Reading substitutions in a minibinder against SETD9

The target is human SET domain-containing protein 9 (SETD9).

Target sequence: MPGRLLRGLWQRWRRYKYRFVPWIALNLSHNPRTLRYVPEESKDKVISDEDVLGTLLKVFQALFLNDFNKQSEILSMLPESVKSKYQDLLAVEHQGVKLLENRHQQQSTFKPEEILYKTLGFSVAQATSSLISAGKGVFVTKGLVPKGAVVSMYPGTVYQKYEPIFFQSIGNPFIFRCLDGVLIDGNDKGISKVVYRSCNGRDRLGPLKMSDSTWLTSEIHNPLAVGQYVNNCSNDRAANVCYQEFDVPAVFPIELKQYLPNIAYSYDKQSPLRCVVLVALRDINQGEELFSNYYTIVS

Starting sequence of the 85-residue binder: KVRITIEGSGVDLKAMLKINQIIDRAMQIAESLGGEVYIEQRRSGKTFTVKITVEGLSEEDAERFAEQIRKIAEQLGVKVEVTIE

Predicted structure:
Amino acid sequence: MPGRLLRGLWQRWRRYKYRFVPWIALNLSHNPRTLRYVPEESKDKVISDEDVLGTLLKVFQALFLNDFNKQSEILSMLPESVKSKYQDLLAVEHQGVKLLENRHQQQSTFKPEEILYKTLGFSVAQATSSLISAGKGVFVTKGLVPKGAVVSMYPGTVYQKYEPIFFQSIGNPFIFRCLDGVLIDGNDKGISKVVYRSCNGRDRLGPLKMSDSTWLTSEIHNPLAVGQYVNNCSNDRAANVCYQEFDVPAVFPIELKQYLPNIAYSYDKQSPLRCVVLVALRDINQGEELFSNYYTIVS
Amino acid sequence: KVRITIEGSGVDLKAMLKINQIIDRAMQIAESLGGEVYIEQRRSGKTFTVKITVEGLSEEDAERFAEQIRKIAEQLGVKVEVTIE
């Protein structure tokens, strides 16, 4: 009995020391924080940043309009330059007690995964992985994913390359390291969940959220935000997606930021927000599980 | 609302483990009481500050929560500041 307790603490310490030690010190002194198959520089991207942005705007716009009744309240608090994009829809909503009775069932009846399917021609969701010991995975639930499509997003709190990641690193397999040392903590449990929500509350503009926090819940509003559950490839399971880094441009519509499943840890707004998308390496059929070539941080 | 403030050193591994235990217990107890937990962490040089805020507790639950956290911190030898608003 005594040796079992000491052995358990020692094993926990061994796993812990590489995730508990301040990230900067560990990253600078010993070895790379990731084992990954990463193309060189931006030239190795499967699709352009413009294509990533266009896809995200298309999906986020569709999600926004699907729930427009709730969005009109948020729009009333935003600058006229933003509201002018939706003037026709706001005018219809003013008359819309009568018009909404005619469209009553269609305004809020579609689930986010249905909107994804209508917008991109496929849908994804998390489920029990086909790998026995892997826990959850991500599957194409409907439609066909064409090569080069944005299939998913890696959610989580974003840390700049010298920002410390403290207690979040303890026993956390969901830390993603970008090529330049930016970290994304995609853990939807424990202290990671609480930190994300705290950052979301910090950045909130009244009822308008500057990021999506629903990826932390059972009712996800952005159906792309499941990428932390995509399993690594293996000898028996070739990768069918890759990770691709994307910085959110300054011109990103403020009313659509509520669907970004990422939020900066730092209050400092000098760096653009880093996102990571998963991009299909080939056509992926309905029912297939997603597998990537990018590893979580190990040492 | 209950606020817990903890200060420590980023290079003191034993202290960080003890502080982590307090954070885990605080989240656990607050969730069991139906409280909503927020955490802010700041760094200044070699030191850091953790502020935990729990909202949505009755006055009775807030007092019990604060007392439980102070006892855990005392057992671990960690100095904490716990206030109720």

All the structures here are computed rather than measured, so read every effect on binding as a prediction.

Met27, on the binder's first helix, rests against the target's Gly190, Ile191 and Val194. What's the verdict on M27N? Unfavourable, with weaker predicted binding. The design cannot be placed reliably on the target, so there are no new contacts to inspect. Asparagine is short and polar, and probably makes a poor cover for this hydrophobic patch. The starting sequence remains the incumbent, the best design so far and the one to which each substitution is applied.

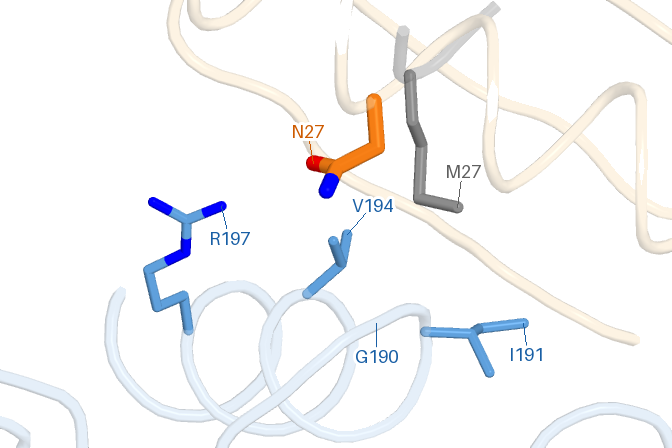
M27N is shown with the old side chain in gray, the new one in orange, and target residues Gly190, Ile191, Val194 and Arg197 in blue. These views use one predicted model apiece and draw its polar contacts as dashes; the text goes by what most predictions agree on, which may be fewer bonds.

On the binder's third strand, Val50 touches the target's Phe167. What happens to binding when the binder carries V50G? It is predicted to deteriorate sharply, and the incumbent stays. No dependable bound arrangement emerges. Glycine removes the side chain that meets the aromatic ring and also tends to destabilize strands, so the cost may lie in the interface, the fold or both.

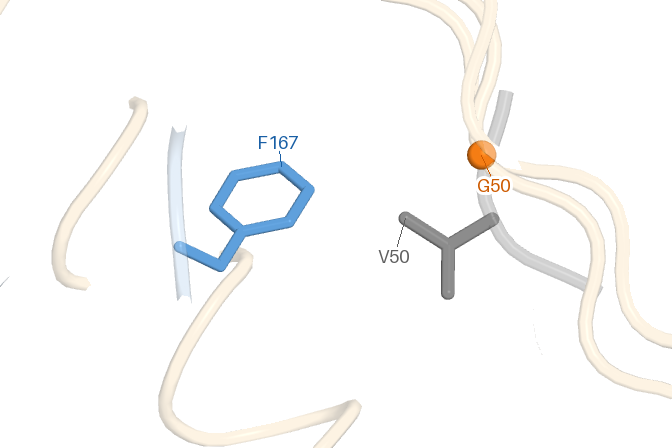
V50G is shown beside the target's Phe167.

The binder's Met27 still lies against target residues Gly190, Ile191 and Val194. Is the M27I variant a weaker or stronger partner for the target? Stronger, the prediction suggests, and it becomes the incumbent. Ile27 keeps the contacts with Ile191 and Val194 while giving up Gly190. Elsewhere, binder Glu31 gains a salt bridge to target Arg197, and binder Arg43 loses touch with target Pro164. Isoleucine is hydrophobic like methionine but less flexible, so it may fit this patch with less freedom to lose on binding.

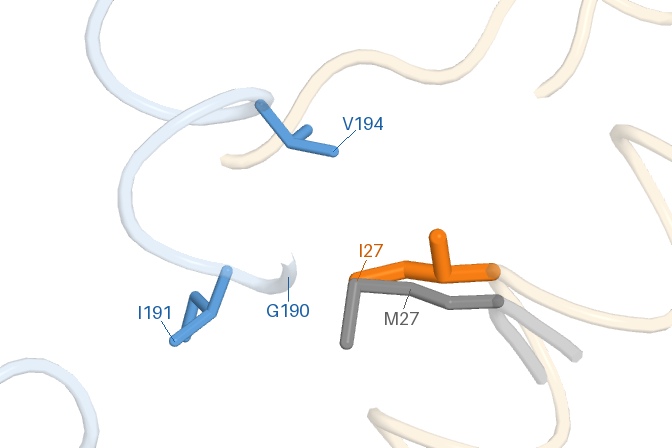
M27I is shown with the target's Gly190, Ile191 and Val194.

Arg43, on the binder's second strand, leans on the target's Phe166. Does R43L leave binding better or worse than the incumbent's? Neither; predicted binding looks about equal, so arginine stays. Leu43 also meets Phe166, which suggests that this contact needs no positive charge. Other contacts are exchanged: binder Met16 trades target Pro22 for Phe166, and binder Glu31 moves its salt bridge from target Arg197 to Lys193.

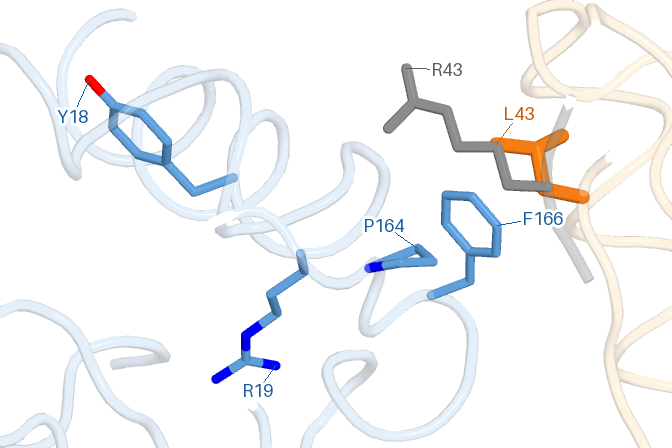
R43L is shown with the target's Tyr18, Arg19, Pro164 and Phe166.

Imagine a binder that differs from the incumbent only by R43Y, replacing that same arginine against the target's Phe166. How would its affinity compare? The computed affinity is higher, and this design takes over as the incumbent. Tyr43 touches both Pro164 and Phe166 of the target, while binder Glu31 adds a salt bridge to target Lys193. Aromatic rings often sit well against proline and phenylalanine, and a broad, flat ring plausibly covers this loop better than arginine or leucine does.

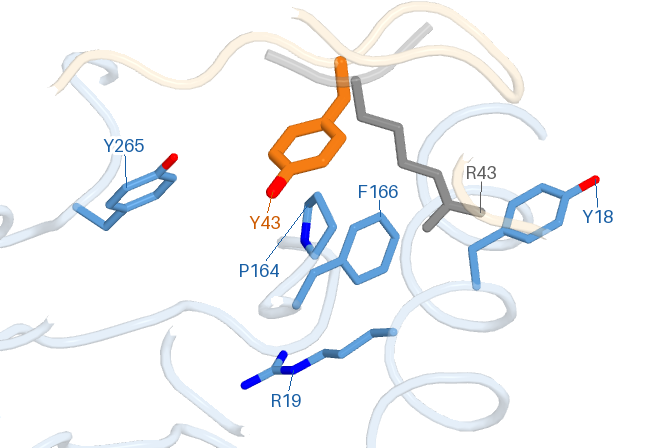
R43Y is shown with the target's Tyr18, Arg19, Pro164, Phe166 and Tyr265.

Back on the first helix, the binder's Ile27 contacts the target's Ile191 and Val194. What's the verdict on I27Y? Strongly unfavourable, with much weaker predicted binding, so Ile27 is kept. The modelled complex is too uncertain for its contacts to be read. Tyrosine may simply be too bulky here. Taken together, the variants suggest that this position suits a medium-sized hydrophobic side chain better than either a small polar one or a large ring.

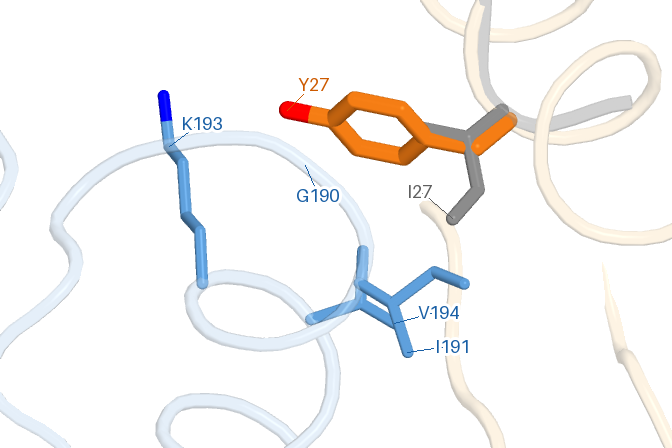
I27Y is shown with the target's Gly190, Ile191, Lys193 and Val194.

Asn20, on the same binder helix, sits against the target's Phe167 and Ile170. What happens to binding when the binder carries N20Q? It is expected to stay level, and the incumbent holds. Gln20 hydrogen-bonds to the backbone of both target residues, but nestles only against Ile170. Among other shifts, binder Leu17 parts from target Leu26, and binder Ile39 from target Ile191. The new hydrogen bonds may do little more than offset the lost contacts and the cost of taking polar groups out of water.

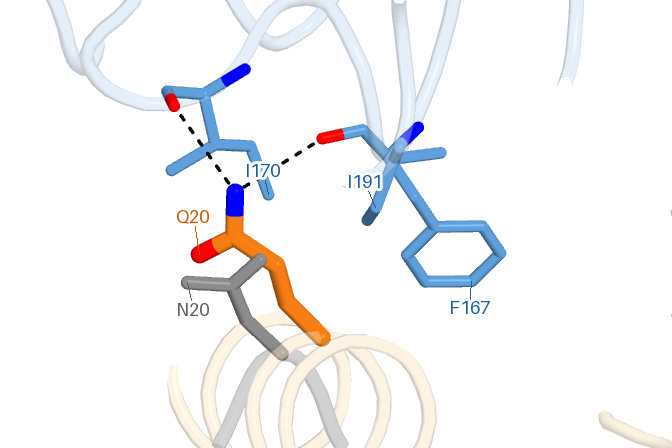
N20Q is shown with the target's Phe167, Ile170 and Ile191.

That leaves the binder's Asn20 in place against target Phe167 and Ile170. Is the N20R variant a weaker or stronger partner? Stronger, by prediction, and it is the new incumbent. Arg20 hydrogen-bonds to the backbone of Phe167 and Ile170 while staying snug against both. Arginine has a long hydrocarbon stem and a tip that donates hydrogen bonds, so it probably combines the two jobs more fully than the shorter asparagine or glutamine can.

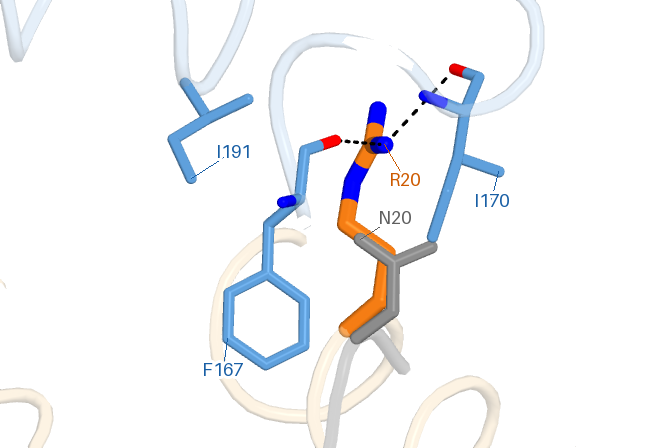
N20R is shown with the target's Phe167, Ile170 and Ile191.

The binder's Arg20 now offers both close packing and hydrogen bonds to target Phe167 and Ile170. Does R20L leave binding better or worse than the incumbent's? Worse, in the prediction, so arginine is retained. Leu20 still touches both residues, but its side chain cannot hydrogen-bond to their backbone. Neighbouring contacts go too, including binder Ile23 with target Phe167 and binder Ile27 with target Ile191. The likely lesson is that hydrophobic contact alone does not replace what arginine supplies here.

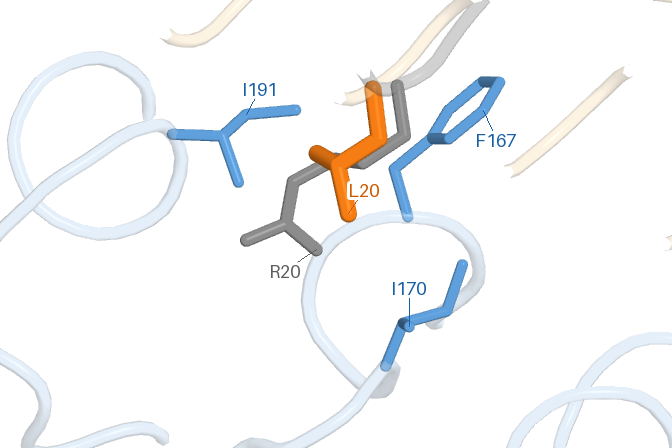
R20L is shown with the target's Phe167, Ile170 and Ile191.

Gln41, on the binder's second strand, hydrogen-bonds to the target's Gln168 and Tyr265. Picture the incumbent with Q41V as its only change: how would affinity compare? The predicted affinity is roughly unchanged, and the substitution is not carried forward. Val41 loses the bond to Gln168, bonds to Tyr265 through its backbone and touches target Phe167. Meanwhile, binder Arg20 no longer packs against Phe167, nor binder Tyr43 against target Phe166. The gains and losses seem to cancel.

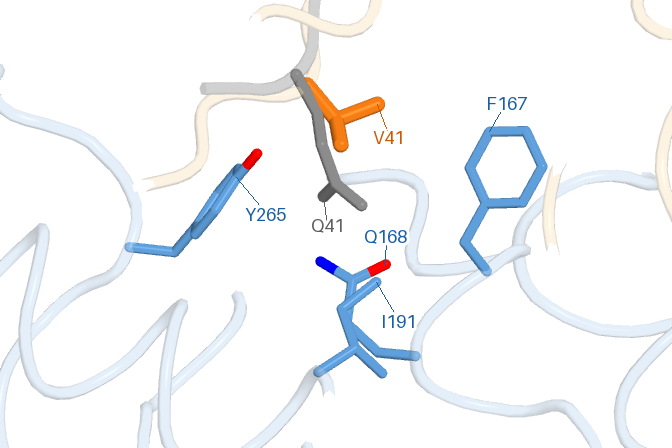
Q41V is shown with the target's Phe167, Gln168, Ile191 and Tyr265.

The binder therefore still has Gln41, bonded to target Gln168 and Tyr265. What's the verdict on Q41I? Favourable: modelled binding improves, and this design becomes the incumbent. Like valine, Ile41 touches target Phe167 and makes a backbone hydrogen bond to Tyr265. Here, though, the binder's Arg20 and Tyr43 keep their packing, and Tyr43 adds a hydrogen bond to the backbone of target Phe166. Isoleucine's extra carbon may fill the space beside Phe167 without requiring its neighbours to shift.

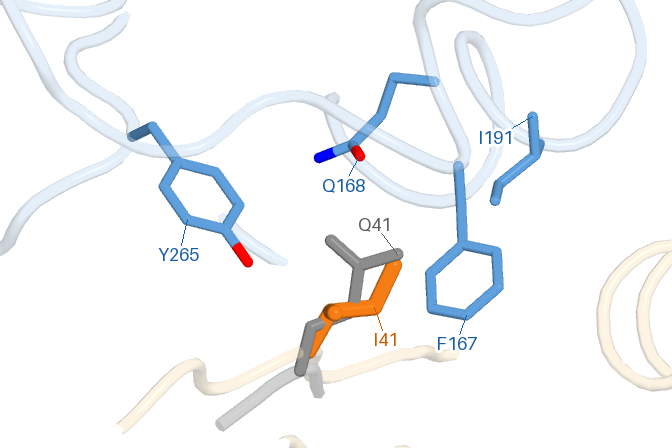
Q41I is shown with the target's Phe167, Gln168, Ile191 and Tyr265.

Gly10, in a binder loop, only grazes the target's Tyr18. What happens to binding with G10I? It is predicted to stay about level, so glycine remains. Ile10 finds no lasting partner on the target. Elsewhere, binder Leu13 picks up target Trp23, while binder Tyr43 lets go of target Phe166. An added hydrophobic side chain presumably offers little when it has no surface to settle on.

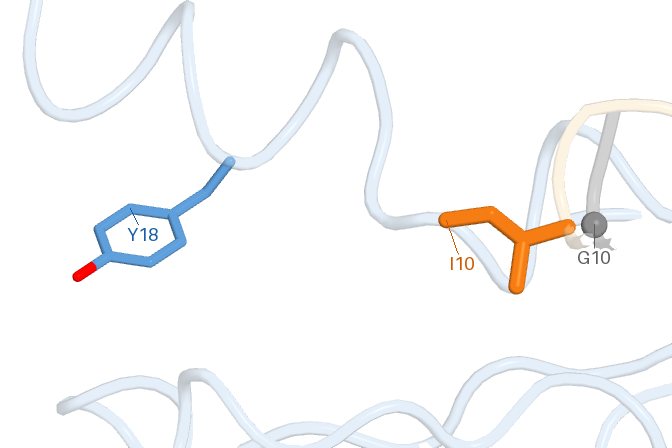
G10I is shown beside the target's Tyr18.

Ile39, on the binder's second strand, contacts the target's Ile191, Val194 and Val195 and makes a backbone hydrogen bond to target Ser198. Is the I39V variant a weaker or stronger partner? Apparently neither, as computed, and the incumbent stands. Val39 loses Ile191 but keeps the rest, while a few contacts shift elsewhere. Valine is also branched, hydrophobic and at home in a strand, so it probably preserves most of what this position provides.

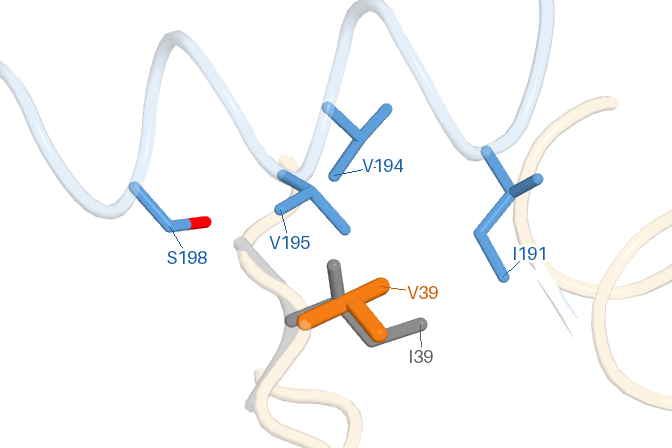
I39V is shown with the target's Ile191, Val194, Val195 and Ser198.

Ile23, on the binder's first helix, touches both Phe167 and Ile191 of the target. Does I23L leave binding better or worse than the incumbent's? Neither; modelled binding looks about equal, and isoleucine stays. Leu23 holds on to Phe167 but not Ile191. Among the changes farther away, binder Tyr43 gains contact with target Tyr18 and loses its hydrogen bond to target Phe166. A hydrophobic side chain of the same size seems to serve about as well.

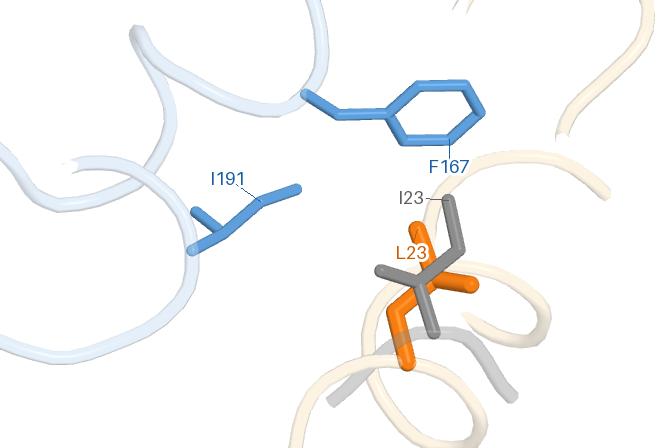
I23L is shown with the target's Phe167 and Ile191.

The best design overall carries N20R, M27I, Q41I and R43Y. It is predicted to bind far better than the starting design, and its interface is modelled with confidence.

Its sequence: KVRITIEGSGVDLKAMLKIRQIIDRAIQIAESLGGEVYIEIRYSGKTFTVKITVEGLSEEDAERFAEQIRKIAEQLGVKVEVTIE

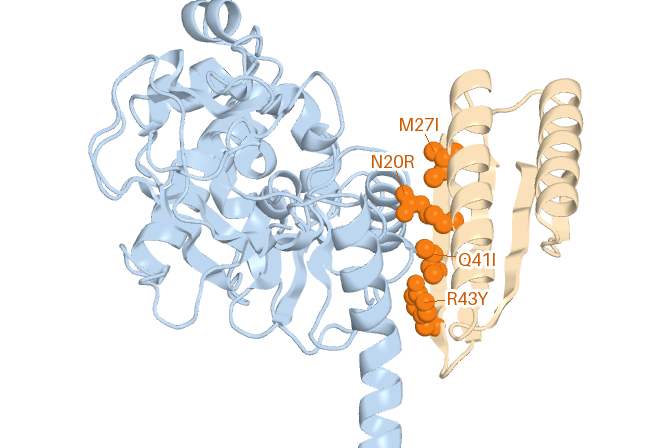
The whole final complex is shown with the target in pale blue, the binder in pale orange, and the side chains changed by N20R, M27I, Q41I and R43Y as orange spheres.

The predictions favour a binder that covers two largely hydrophobic areas of SETD9: the stretch bearing Pro164, Phe166, Phe167 and Ile170, and the helix bearing Ile191, Val194 and Val195. The target's Phe167 is the centrepiece, surrounded by the binder's Met16, Ile19, Arg20, Ile23, Ile41, Phe48 and Val50. The binder's Ile27, Val37 and Ile39 cover the helix, and its second strand makes backbone hydrogen bonds to target Arg197, Ser198 and Tyr265.

Among the side chains tried on the binder, the predictions prefer isoleucine at positions 27 and 41, the ring of tyrosine at 43, and arginine at 20, where it both packs and hydrogen-bonds to the target's backbone. Similar hydrophobic residues are tolerated at 23 and 39, and isoleucine at loop position 10 brings no predicted gain. They argue against a small polar residue at 27 or a purely hydrophobic replacement for Arg20, and most strongly against a bulky ring at 27 or stripping the side chain from Val50.